# A two-helix minibinder against YhaV

The starting design was a 63-residue minibinder, two helices joined by a loop, set against a largely helical face of the toxin YhaV from Escherichia coli O6:H1.

Target: MDFPQRVNGWALYAHPCFQETYDALVAEVEALKGKDPENYQRKAATKLLAVVHKVIEEHITVNPSSPAFRHGKSLGSGKNKDWSRVKFGAGRYRLFFRYSEKEKVIILGWMNDENTLRTYGKKTDAYTVFSKMLKRGHPPADWESLTQETEESH

Starting binder: MPTREDRIEFFEFMLEPYEKKLELYIDLVESGAKDVESYERILRAIERAARRIVRFYERYFAR

Predicted complex (target, then binder):
């Protein structure tokens, strides 16, 4: 799917941190398709991409304020508490996002993947990784900075 | 402004997915695949990644 676009009445954006992991997954699926167009849909990466799209189209953009998307204190406290996340892929993956009900905007911030494991180590969980990313400001934890970087990227 | 160390770390974070996309493209070429659409979509992902890296460099390293 392309960003930005409108989905279920929300203006849906991808922050560069999310766009990087999303594009890597798309590239992996396209490579699998090119090598084996008859069987690529059985591959784990292809199924994962389908779940990512389903999560966005059927869960996040349907009701982004759902309590099911609250992470409690897994990212610590303070401004990080305002981040929402959806769990998917038998609990192996998290997609982190923020939204504004007033503006009807959703910004996809990041999701973990195999490249995350390569960068931060295979034993590091998605909450630990994203907390470290937020501490460094990539993506920014505050709404105004997040929106500005996201707008600048499109 | 992020520290110099933070800027370097994030720059490296952007390079790893870029390198992976190059590897995927090369592997596809070596496989002999004929699906032009798959090649084009991977090249577009490489182009987007390169543009993001350049924008980050211009913001935090260029003088």
């Amino acid at each position: 799917m392309d960003f930005p676009q409108r989905v279920n009445g929300w203006a849906l954006y991808a922050h560069p941190c999310f766009q990087e992991t999303y594009d890597a997954l798309v590239a992996e699926v396209e490579a699998l398709k090119g090598k084996d167009p008859e069987n690529y849909q059985r591959k784990a990466a292809t199924k994962l991409l389908a779940v990512v799209h389903k999560v966005i189209e059927e869960h996040i953009t349907v009701n982004p304020s759902s309590p099911a998307f609250r992470h409690g204190k897994s990212l610590g406290s303070g401004k990080n508490k305002d981040w929402s996340r959806v769990k998917f892929g038998a609990g192996r993956y998290r997609l982190f996002f923020r939204y504004s009900e007033k503006e009807k905007v959703i910004i996809l911030g990041w999701m973990n993947d195999e490249n995350t494991l390569r960068t931060y180590g295979k034993k590091t969980d998605a909450y630990t990784v994203f907390s470290k990313m937020l501490k460094r400001g990539h993506p920014p934890a505050d709404w105004e900075s997040l929106t500005q970087e996201t707008e600048e990227s499109h | 402004m992020p520290t110099r160390e933070d800027r370097i770390e994030f720059f490296e974070f952007m390079l790893e997915p870029y390198e992976k996309k190059l590897e995927l493209y090369i592997d596809l070429v070596e496989s002999g695949a004929k699906d032009v659409e798959s090649y084009e979509r991977i090249l577009r992902a490489i182009e987007r990644a390169a543009r993001r890296i350049v924008r980050f460099y211009e913001r935090y390293f260029a003088r």

Binder L24, L28 and I42 gathered around target A27, A31 and G34. Along helix 2, binder R41, R48 and R52 formed salt bridges with an acidic stripe of target E30, D23 and E20, while the beginning of helix 1 lay against target R136 and H138.

All structures and binding outcomes here came from computation, not measurement. Each substitution was made in the binder, on the current lead.

## The connecting loop and helix 1

With D35Y, predicted binding held. The loop aspartate had only grazed target K33 and G34, whereas the larger tyrosine rested against both. The added contact brought no clear benefit, and the starting design remained the current lead.

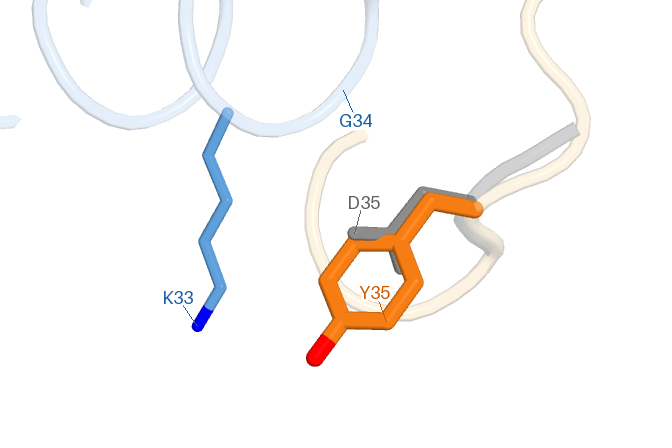
D35Y beside target K33 and G34, with the old side chain gray, the new one orange and target residues blue. Each close-up shows one of several predicted models, with close polar atoms joined by dashes; some don't hold up in repeat predictions, and the text doesn't count them.

Following K20L, the target was predicted to be bound far more weakly than by the current lead. The lysine had sat near the like charge of target R118, yet replacing it left the binder with no reliable placement. A long, positive side chain may have suited this polar neighborhood better than a hydrophobic one, despite the apparent repulsion.

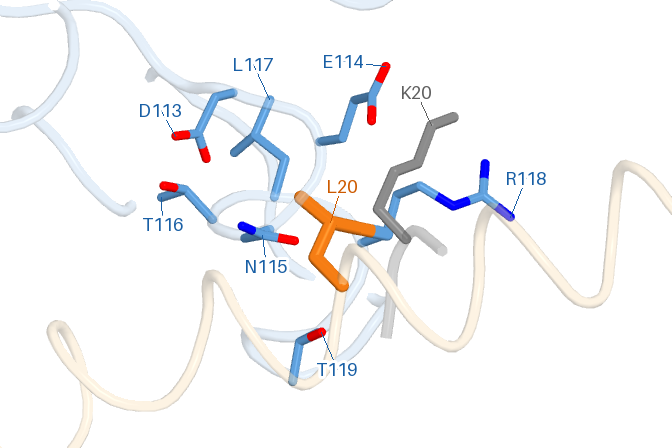
K20L near target residues D113 through T119, with the old binder laid onto the new pose.

Computed binding strength for the L24S variant was far lower than for the current lead. Leucine had covered target A27, E28 and A31, and with serine the complex could not be modelled confidently. Alanines offer a shallow nonpolar surface, which a small, polar serine was probably unable to cover.

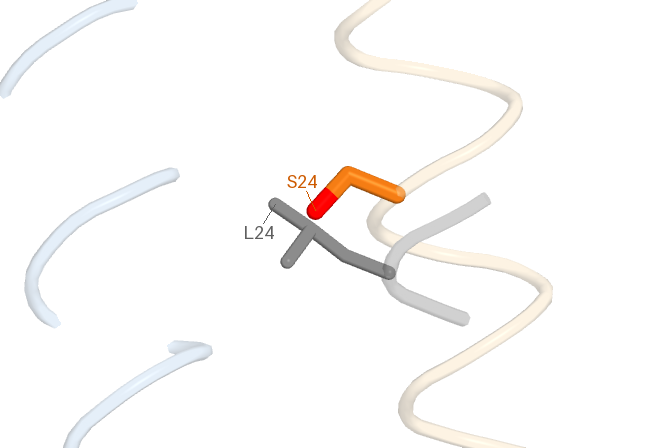
L24S, with the old binder superimposed on the new pose.

P2L produced tighter predicted binding than the current lead and was carried forward. Proline had brushed target H138, while leucine found no consistent partner in this model. Elsewhere, binder A45 and R48 gained packing against target D23 and Q19, respectively, while binder D6 and E9 lost packing on target R136, and binder F10 on target C17. The binder may have settled differently, but the local contacts did not explain the gain.

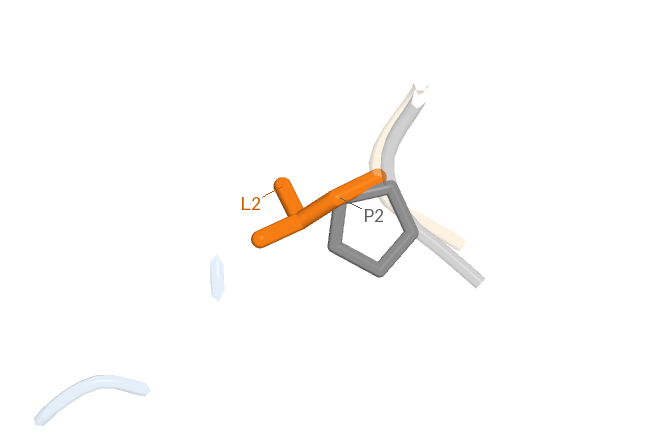
P2L, with the old binder overlaid on the new pose.

## Along the target helix from E20 to G34

A49N was predicted to be unfavorable for binding. Both alanine and asparagine made only marginal contact with target E20. Binder D6 and F10 regained contacts, but the salt bridge from binder K21 to target E20 disappeared, as did the packing of binder R48 on target Q19. The larger, polar side chain may have disturbed its neighbors without contributing a useful bond.

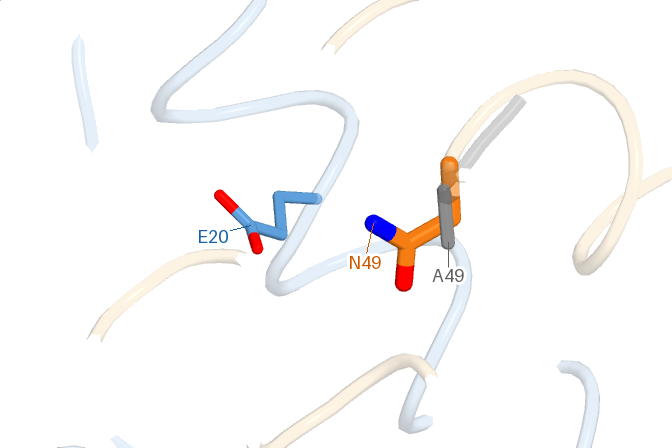
A49N beside target E20.

With D35Q, modelled binding worsened sharply. In the current lead, the aspartate formed a salt bridge with target K33, whereas the glutamine variant had no dependable pose. Losing the charge may have mattered, but it was an incomplete explanation, since uncharged tyrosine had been tolerated in the starting design.

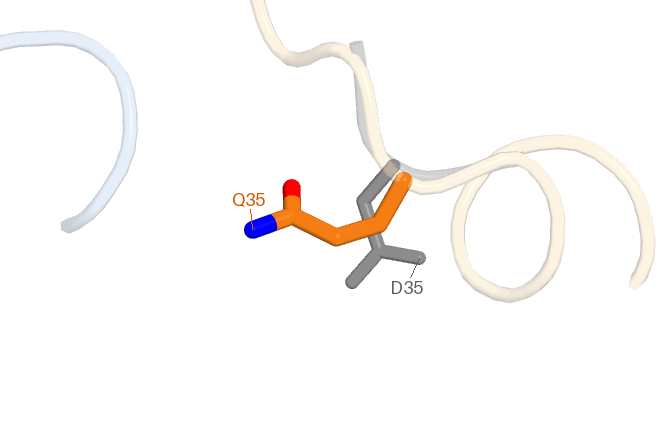
D35Q, with the old binder laid onto the new pose.

After R41S, the target was expected to be bound less well than by the current lead. Arginine had both lain against target E30 and paired with its charge, and serine kept only the packing. New salt bridges from binder D6 and E9 to target R136 and K132 apparently did not compensate, suggesting that this site needed a long, positive side chain.

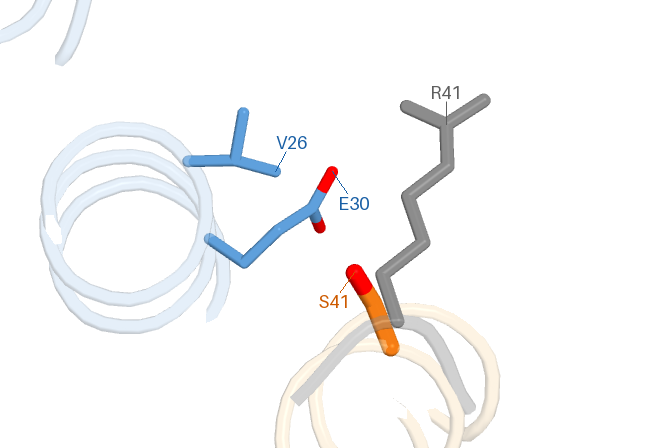
R41S with target V26 and E30.

Predicted binding strength for L24S, now made on the design carrying P2L, was lower than for the current lead. This time a pose was obtained: where leucine had spanned target A27 and A31, serine reached only A27. That supported the inference that serine covered too little of the alanine patch.

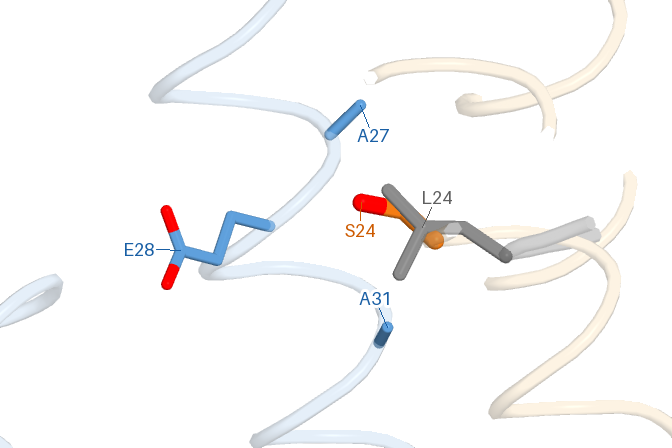
L24S with target A27, E28 and A31.

S38I gave looser computed binding than the current lead. Serine had hydrogen-bonded to both the backbone and the side chain of target E30. Isoleucine touched more of the target, lying against E30, K33 and G34, but had no hydroxyl to make those bonds. Binder I42 also lost contact with target A27, so the extra bulk may have held helix 2 slightly away.

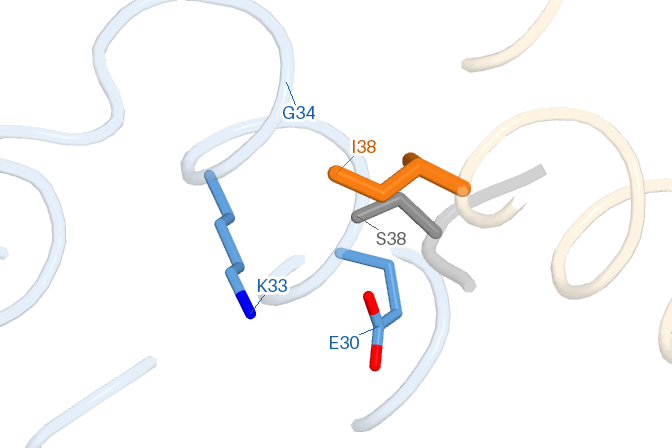
S38I with target E30, K33 and G34.

For L24I, the binding prediction was strongly unfavorable. Leucine's contacts with target A27 and A31 gave way to a complex that could not be placed with confidence. Isoleucine is just as large and similarly hydrophobic, but branches closer to the backbone. Together with the serine variants, this suggested that the patch required a particular shape as well as a nonpolar partner.

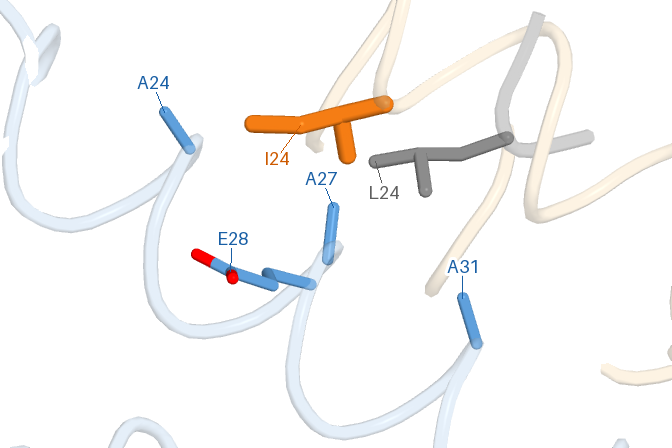
L24I with target A24, A27, E28 and A31.

## Charged positions in helix 1 and the loop

With K20R, predicted binding improved slightly, and the substitution joined P2L in the current lead. Lysine had simply been close to target R118, whereas arginine formed a salt bridge with target E28. Its longer reach and broad guanidinium group probably brought the charge to an acidic partner, something leucine could not have offered.

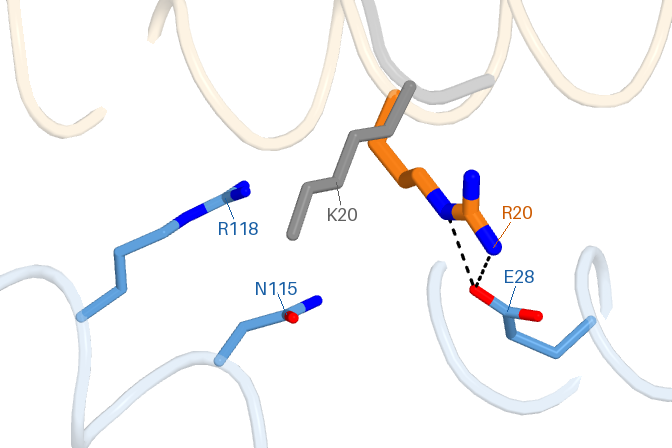
K20R with target E28, N115 and R118.

Following K21R, the target was predicted to be bound more weakly than by the current lead. Lysine had rested on target D23. Arginine kept that contact, added target A24, and made both a salt bridge and a backbone hydrogen bond with target E20. However, salt bridges from binder E9 to target R136 and from binder E37 to target K33 were lost, along with the packing of binder L28 on target A31. The local gain may have come at the expense of the overall fit.

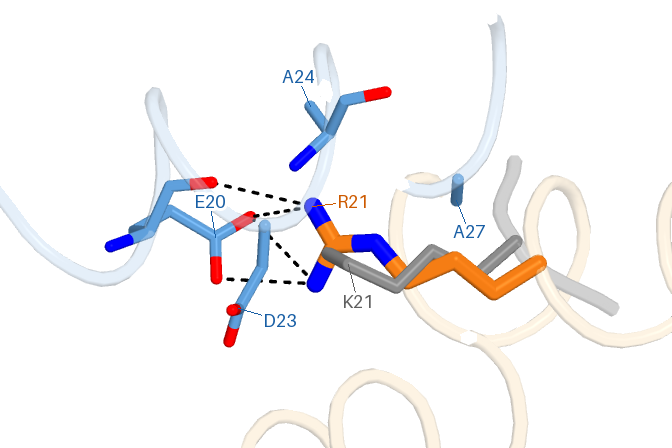
K21R with target E20, D23, A24 and A27.

Modelled binding strength for the D35K variant fell far below that of the current lead. The aspartate had only skimmed target K33 and G34 in this background, and the lysine variant yielded no trustworthy pose. Repulsion from target K33 was plausible, although charge alone could not explain why glutamine had also fared badly while tyrosine had not.

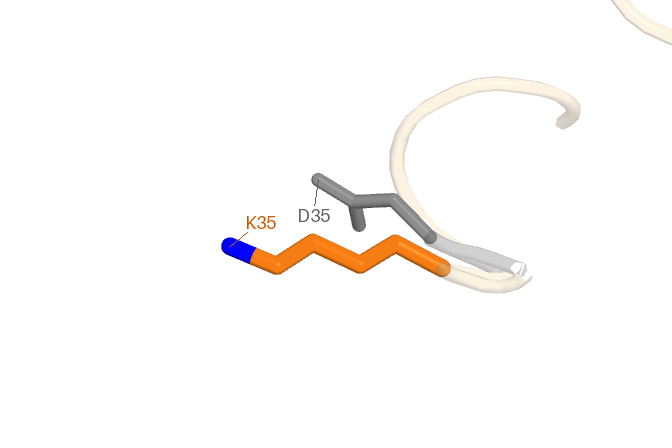
D35K, with the old binder superimposed on the new pose.

D6E produced slightly tighter predicted binding than the current lead and was kept. The substitution preserved the negative charge and lengthened the side chain by one methylene group. Neither residue had a persistent target partner in this comparison, so the contacts left the small gain unexplained.

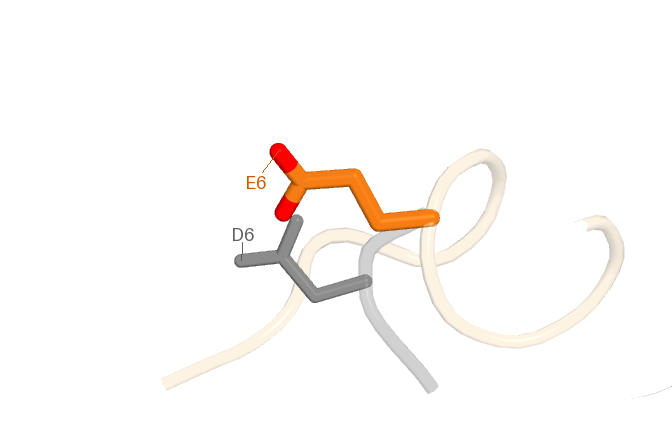
D6E in the binder.

## The middle and end of helix 2

The computed effect of A45K on binding was strongly unfavorable. Alanine had fitted against target D23, and with lysine no convincing pose emerged. Although lysine could in principle pair with that aspartate, the helices probably approached too closely here for a long side chain. Nearby binder R41 and R48 may also have made another positive charge costly.

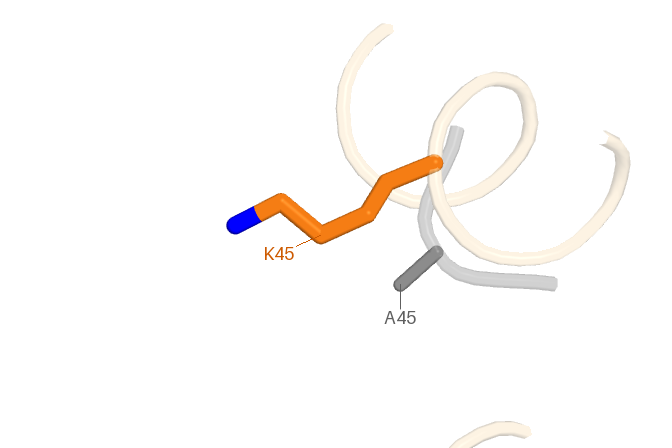
A45K, with the old binder overlaid on the new pose.

With Y60H, predicted binding stayed about level, and the current lead was unchanged. Tyrosine had made no lasting target contact, and histidine only grazed target H138. Binder R52 gained packing on target Q19 and binder R59 a salt bridge with target E152, while binder F10 lost its contact with target H138. These shifts may have roughly cancelled.

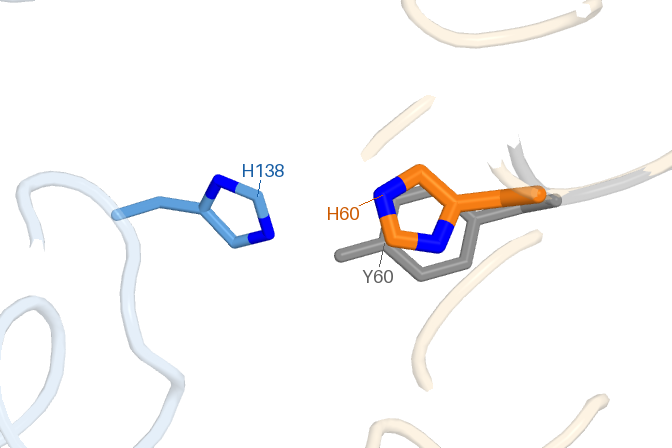
Y60H beside target H138.

## The interface as a whole

The best design overall carried P2L, D6E and K20R. Its predicted binding was far better than that of the start, with moderate confidence in the modelled interface. In the final model, binder L2 lay against target R136, a contact not seen when it was introduced.

Final binder: MLTREERIEFFEFMLEPYERKLELYIDLVESGAKDVESYERILRAIERAARRIVRFYERYFAR

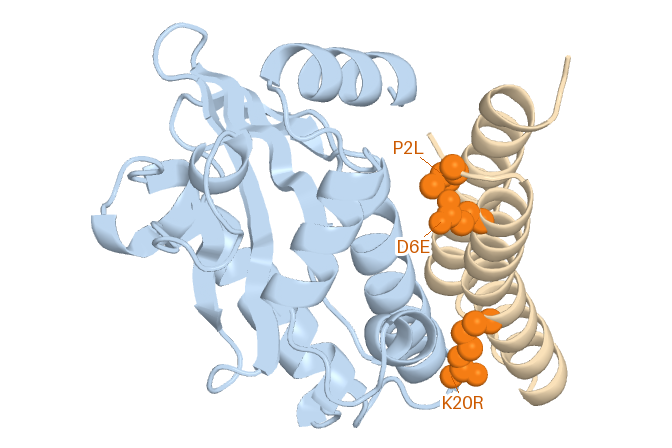
The final complex, with the target pale blue, the binder pale orange and the side chains that differ from the start as orange spheres.

The predictions favored a nonpolar center, with binder L24, L28 and I42 covering the patch formed by target A27, A31 and G34. Of these, only position 24 was varied, and leucine was preferred to both serine and isoleucine. Around that center, they favored positive side chains that reached the target's acids: binder R20 to target E28, binder K21 to target E20 and binder R41 to target E30. Binder R48 and R52, never varied, added salt bridges with target D23 and E20. Small residues suited the close approaches, with binder S38 hydrogen-bonding to target E30 and binder A45 against target D23. Binder L2 and E6 were favored for less clear reasons.

The predictions argued against added bulk at binder positions 38, 45 and 49, against serine at 41 or leucine at 20, and against glutamine or lysine at 35, where aspartate or tyrosine served. They also disfavored arginine at 21, where richer local contacts came with losses across the rest of the interface.